Researcher: The target is a nucleoid-associated protein from the Microgenomates group: MGLLDGVKQLGDLNQMRKTAQQIQSQLAAERVEVVKQTSKGTLKIVLTGDQKVLEVSLDGVRDYELEAALGEALYKSQMVAASKLQQLSGGMGGLMGGGGQ

The starting design is a 94-residue minibinder: SKEKVKEVLKRNKEIVEVKLKEAEEKGESGKLKVAKYKFMIKVYKKMLKIVDKSGDKLSKKAAKEIIEILKDLLAILGPKRVIYIAYVVKDALN

Modelled complex:
Amino acid sequence: MGLLDGVKQLGDLNQMRKTAQQIQSQLAAERVEVVKQTSKGTLKIVLTGDQKVLEVSLDGVRDYELEAALGEALYKSQMVAASKLQQLSGGMGGLMGGGGQ
Amino acid sequence: SKEKVKEVLKRNKEIVEVKLKEAEEKGESGKLKVAKYKFMIKVYKKMLKIVDKSGDKLSKKAAKEIIEILKDLLAILGPKRVIYIAYVVKDALN
């Protein structure tokens, strides 16, 4: 039972991750809408709060291919950031592990 | 340096503290933002404690712990903020 403080600290890190996932899940239920008048007509873009594409339309007509392409571009941007964080983490691990750097 | 890492973390925490106050004034419509900002402030405090425990200079262990936290926060903080902090941390080791 005296070791519960150490286990609680590890549980706090897991709770931090779970809390982040819960916040992201709630953001996924939110909608962000932008309507802009353009030279080509009325542009409407709808995203979830966690930046998934729900609608891209011009004068009320959805462009499903553009929705999919923009969604893929947003996802790939996030994957680049994740990759850079992994590289930084691995480089620090290499230094700590005796110099695979 | 260790001091640069602390400065960046403190500045970001203070920015979020201002945003938390603004979200609290919006009542029901600000509730999700309140939860998010309170969580972010708690995480910045945790990273500051990790830095403080590393002694006079930022240890490699502390830096790696901070990077692992940033990986978990990518969806909340966004790629630009997370990468900026990560590079400040990396530069403090050199």

How does it sit?

Modeller: Every structure and binding outcome here comes from computation rather than experiment. The binder lies against two helical stretches of the target. On one, binder Phe39 and Ile76 cover target Met16, Thr19, Ala20 and Ile23, while binder Asp72 forms a salt bridge with target Arg17. On the other, the binder's third and fourth helices meet a largely nonpolar face including target Ala81, Leu85 and Leu88.

Researcher: What happens to predicted affinity with Val88Ala, in the binder's fourth helix?

Modeller: Predicted affinity rises, making this the current lead. Neither side chain keeps steady contact with the target, so the effect is probably indirect. Elsewhere, binder Ile67, Leu70 and Pro79 gain contacts, while binder Ile83 and Tyr87 lose some.

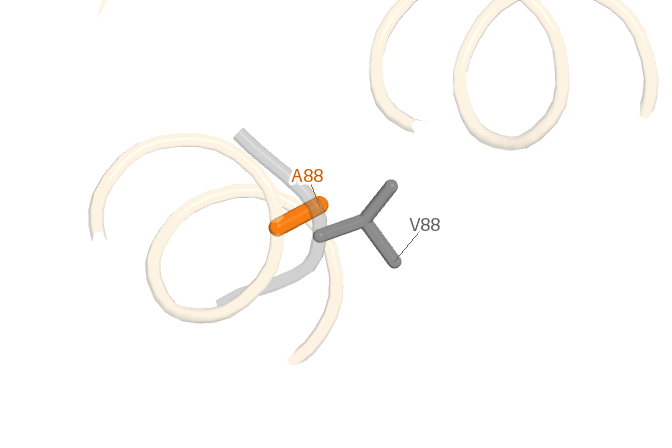
Val88Ala, with the old side chain gray and the new orange; target residues, blue in close-ups, are too distant to appear here. Here and below, any dashes link polar atoms that lie close in one sampled model; only those that persist from model to model count as bonds in the text.

Researcher: Does the variant with Leu74Ala and Ala75Gly hold on as well?

Modeller: No, it is predicted to hold less well. Leu74 rests against target Ala81 and Ala82, which alanine fails to reach, and Gly75 only grazes target Gln24, where Ala75 packs. Glycine may also loosen the third helix, but the two effects cannot be separated.

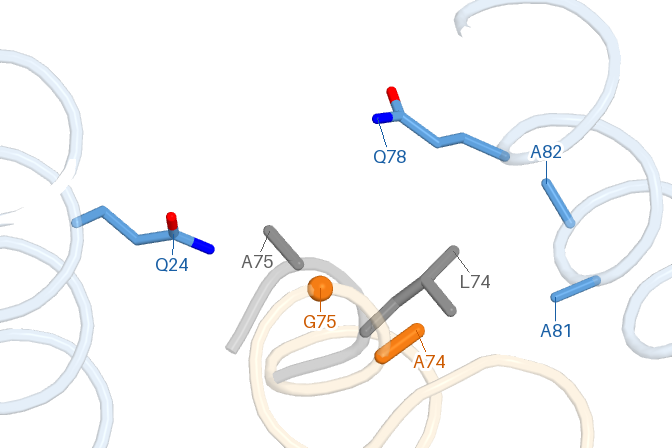
Leu74Ala and Ala75Gly, with target Gln24, Gln78, Ala81 and Ala82.

Researcher: Relative to the current lead, would Phe39Lys with Tyr87Leu raise or lower binding?

Modeller: Lower it sharply, by prediction. No reliable bound arrangement emerges, so the new contacts are unknown. Replacing the ring lying on target Met16 and Ile23 with a charge is plausibly costly, whereas Tyr87 only brushes target Lys84. Still, this step isolates neither change.

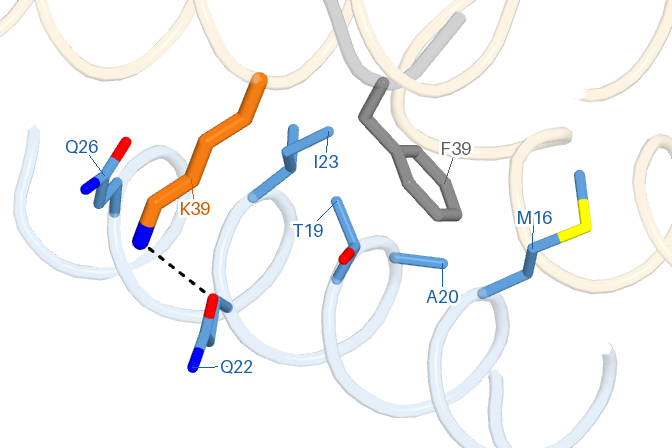
Phe39Lys, with target Met16, Thr19, Ala20 and Ile23.

Researcher: How does predicted affinity respond to Lys46Arg, in the second helix?

Modeller: Predicted affinity holds steady, and the change is not kept. Lysine leans on target Gln9, while arginine skims target Asp12, Leu13 and Met16. Both are long and positive, which may make them interchangeable here.

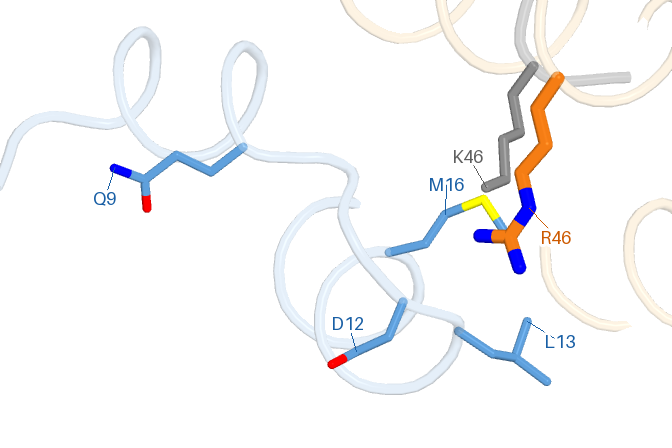
Lys46Arg, with target Gln9, Asp12, Leu13 and Met16.

Researcher: With Leu74His and Pro79Tyr, is the grip as good as before?

Modeller: No, the modelled grip weakens. His74 touches target Leu85 instead of Ala81 and Ala82. Pro79 sits against target Ser77 and Gln78; tyrosine hydrogen-bonds to Ser77 and reaches Ala81. Polar histidine may suit the alanine patch poorly, though either change could be responsible.

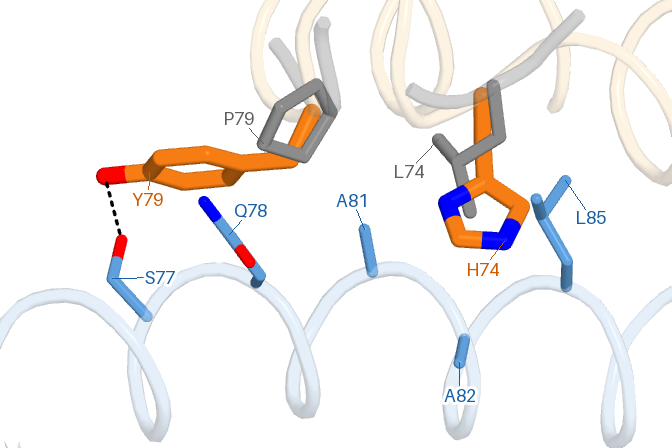
Leu74His and Pro79Tyr, with target Ser77, Gln78, Ala81, Ala82 and Leu85.

Researcher: Would Lys36Arg be expected to raise or lower binding?

Modeller: It is expected to lower it. Both side chains reach from the second helix to target Ile23 and carry the same charge. Binder Pro79 loses target Gln78, but the local contacts do not explain the result.

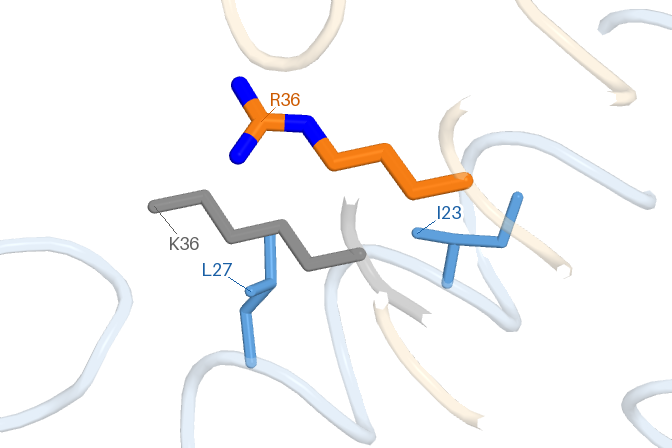
Lys36Arg, with target Ile23 and Leu27.

Researcher: What does Ile69Ala, in the third helix, do to predicted affinity?

Modeller: Predicted affinity falls. Isoleucine nestles against target Leu13, whereas alanine scarcely reaches Leu13 or Met16. A methyl group is probably too small to cover this hydrophobic patch.

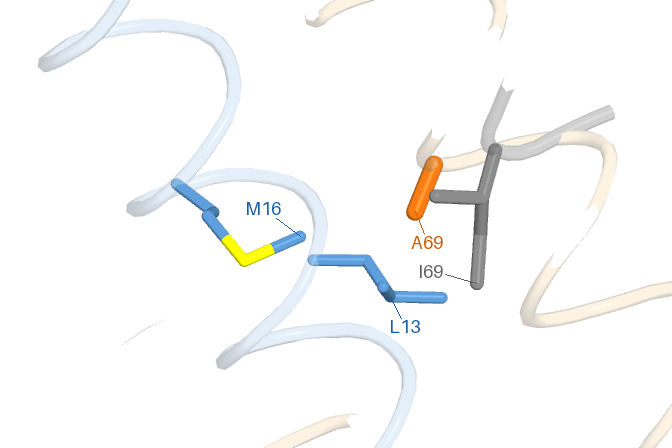
Ile69Ala, with target Leu13 and Met16.

Researcher: Does the variant with Phe39Leu and Tyr87Leu hold on as well as the current lead?

Modeller: Yes, about as well in the prediction, and neither change is kept. Leu39 preserves the ring's contacts and adds target Leu10, while Leu87 gives up a faint touch on target Lys84. Since Tyr87Leu also accompanies Phe39Lys, the comparison points to lysine as the cause of that earlier drop. Position 39 seems to need hydrophobic bulk, not necessarily a ring.

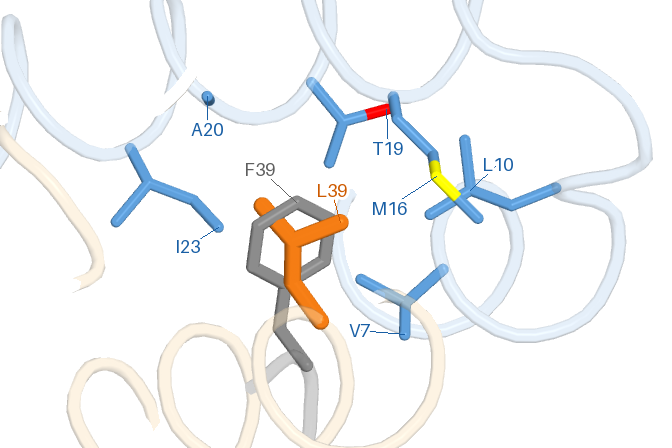
Phe39Leu, with target Leu10, Met16, Thr19, Ala20 and Ile23.

Researcher: Which way would Ile76His, in the third helix, move binding?

Modeller: Down, according to the prediction. Histidine retains isoleucine's contacts with target Ala20 and Ile23 and adds a hydrogen bond to the Ala20 backbone. That bond may not repay the cost of taking a polar ring out of water. Binder Lys36 and Ile67 also lose contacts.

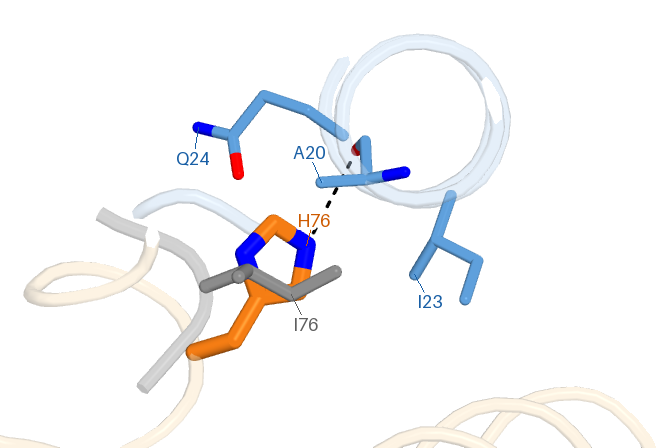
Ile76His, with target Ala20, Ile23 and Gln24.

Researcher: Describe predicted affinity after Phe39Tyr with Val43Leu.

Modeller: Predicted affinity falls steeply, with no dependable placement on the target. In the current lead, Phe39 and Val43 sit a helical turn apart and both touch target Met16. Enlarging both might crowd it.

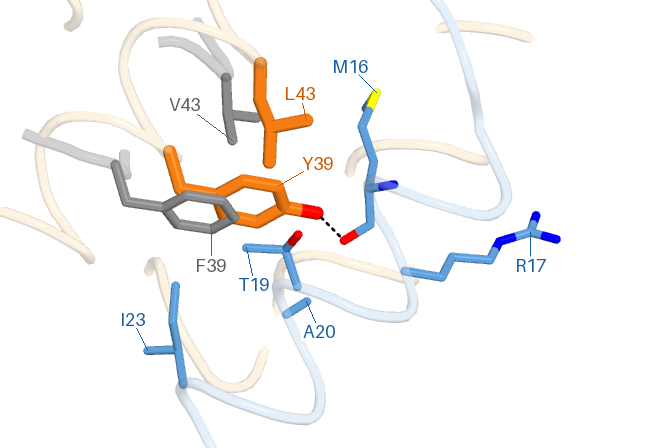
Phe39Tyr and Val43Leu, with target Met16, Arg17, Thr19, Ala20 and Ile23.

Researcher: Does Phe39Tyr alone hold on as well as the current lead?

Modeller: No, its computed hold is weaker. Tyrosine keeps phenylalanine's contacts and hydrogen-bonds to the backbone of target Met16, yet its hydroxyl may fit poorly in this nonpolar site. The drop is smaller than the pair's, suggesting that Val43Leu adds harm, at least beside tyrosine.

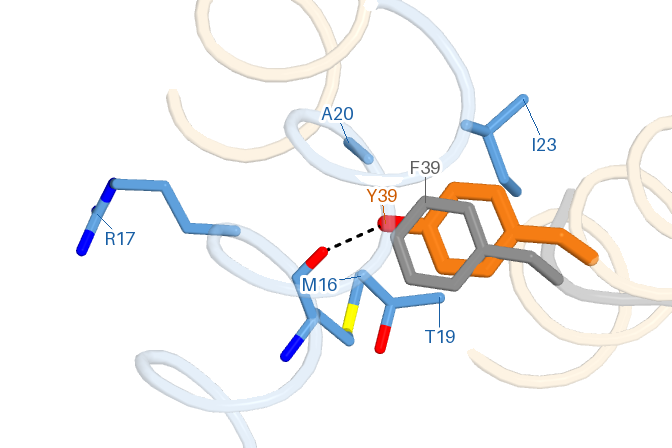
Phe39Tyr, with target Met16, Arg17, Thr19, Ala20 and Ile23.

Researcher: Would Leu32Gly with Ile83Ala raise or lower binding?

Modeller: Neither; predicted binding is about level, so the current lead stays. Leu32's packing against target Gln26, Leu27 and Glu30 gives way to a hydrogen bond from glycine's backbone to Glu30, and Ala83 loses target Ala81. New polar contacts, including a salt bridge from binder Lys46 to target Asp12, may compensate.

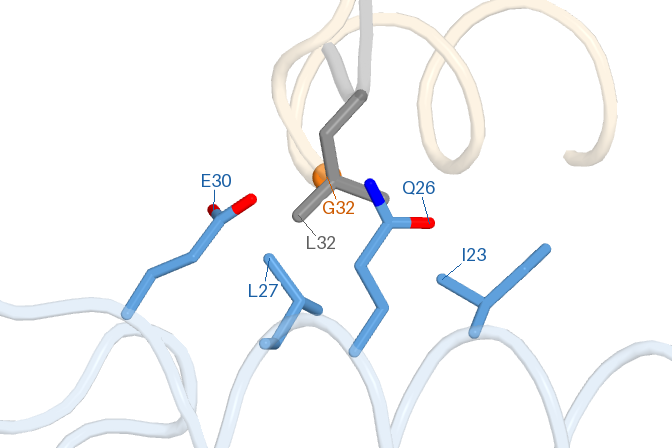
Leu32Gly, with target Ile23, Gln26, Leu27 and Glu30.

Researcher: What is the predicted effect of Val82Thr, in the fourth helix?

Modeller: Predicted affinity hardly moves, and valine stays. Both residues lie against target Leu85. Threonine has valine's branched shape, which probably lets it fill the same space despite its hydroxyl.

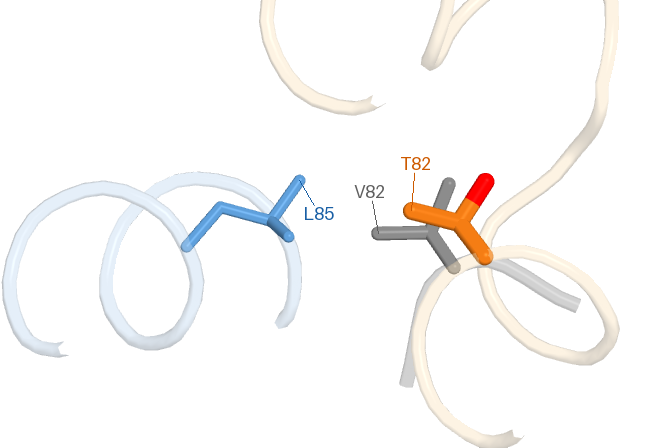
Val82Thr, with target Leu85.

Researcher: Does the Ile83Leu variant hold on as well as before?

Modeller: Yes, and it is predicted to hold better, so it joins Val88Ala in the current lead. Leucine keeps isoleucine's contact with target Ala81 and also reaches target Lys84. Branching farther from the backbone may bring it against that lysine's hydrocarbon stem. Binder Ile76 also gains target Gln24.

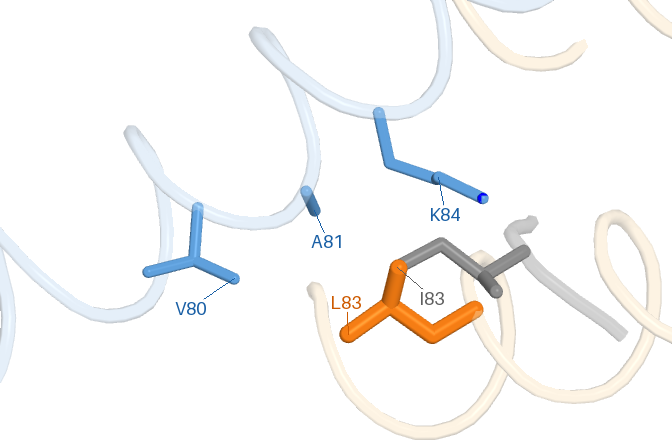
Ile83Leu, with target Val80, Ala81 and Lys84.

Researcher: Against that lead, would Ala35Arg with Lys90Glu raise or lower binding?

Modeller: Raise it, the prediction says, and both are carried forward. In the second helix, Ala35 hardly reaches target Ile23; arginine lies against it and hydrogen-bonds to target Gln22 and Gln26. In the fourth, Glu90 keeps lysine's contact with target Leu88 and forms a salt bridge with target Lys84, replacing a like charge with an opposite one. Either or both could account for the gain.

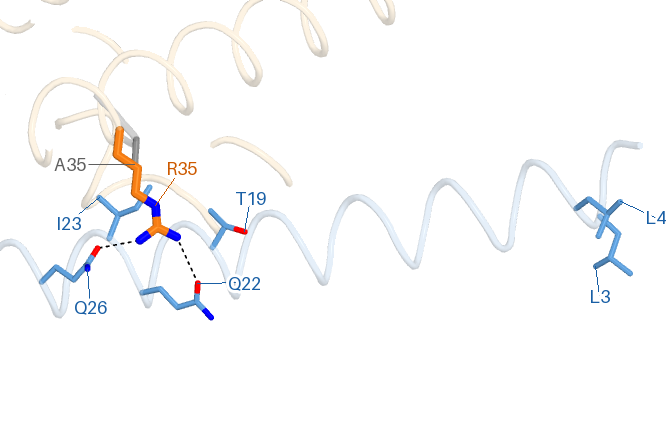
Ala35Arg, with target Thr19, Gln22, Ile23 and Gln26.

Researcher: How does Tyr87Asp affect predicted affinity?

Modeller: Predicted affinity stays about the same, and tyrosine remains. Packing against target Lys84 is exchanged for a salt bridge to it. Binder Glu90 already pairs with that lysine, so another acid may add little.

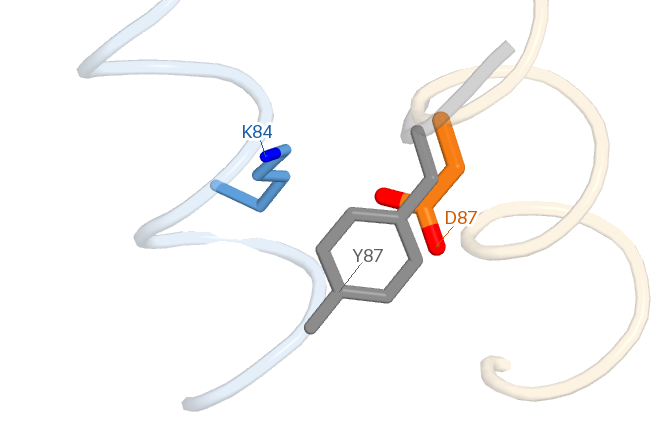
Tyr87Asp, with target Lys84.

Researcher: With Lys71Glu, in the third helix, does the binder hold on as well?

Modeller: Yes, about as well as modelled, and the change is not adopted. Lysine hydrogen-bonds to target Gln86 and Ser89 and rests on Leu85 and Ser89. Glutamate retains only the Leu85 contact, suggesting those hydrogen bonds contribute little overall.

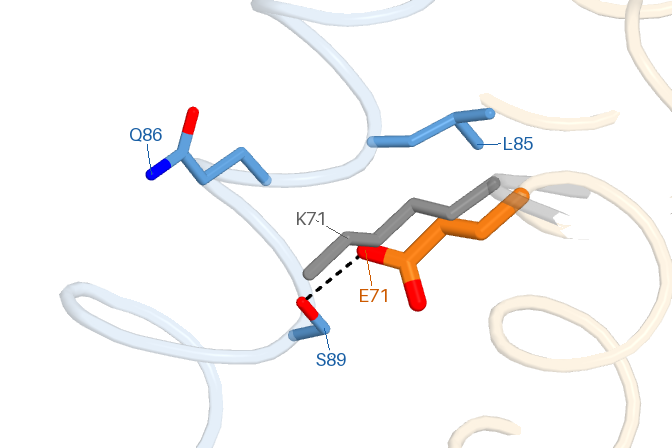
Lys71Glu, with target Leu85, Gln86 and Ser89.

Researcher: Which design is best overall?

Modeller: The one carrying Ala35Arg, Ile83Leu, Val88Ala and Lys90Glu. Its predicted binding is far better than the starting design's, and its interface is modelled with confidence.

Its sequence is: SKEKVKEVLKRNKEIVEVKLKEAEEKGESGKLKVRKYKFMIKVYKKMLKIVDKSGDKLSKKAAKEIIEILKDLLAILGPKRVLYIAYAVEDALN

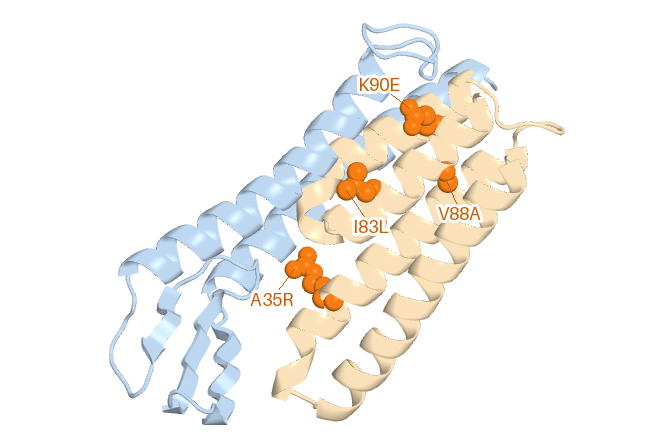
The final complex, with the target pale blue, the binder pale orange and side chains that differ from the start as orange spheres.

Researcher: What does this target want from a binder?

Modeller: The predictions favor hydrophobic cover on both helical faces. Against target Leu13, Met16, Ala20 and Ile23, that means phenylalanine or leucine at binder position 39 and isoleucine at 69 and 76. Against target Ala81, Ala82 and Lys84, they favor leucine at binder position 83 and probably 74. Away from direct contact, alanine is preferred over valine at binder position 88.

Around that core, they favor binder Arg35 and Glu90, assessed only together, facing target Gln22 and Gln26 on one side and Lys84 on the other. Binder Asp72 keeps its salt bridge with target Arg17, though its worth is untested, and binder positions 46, 71, 82 and 87 tolerate the alternatives tried.

The predictions argue against lysine or tyrosine at binder position 39, especially tyrosine beside Leu43, and against histidine at 76, alanine at 69, arginine at 36 and both pairs that replace Leu74. On the hydrophobic patch around target Met16 and Ala20, they prefer a well-fitting nonpolar side chain even when a polar one adds a hydrogen bond.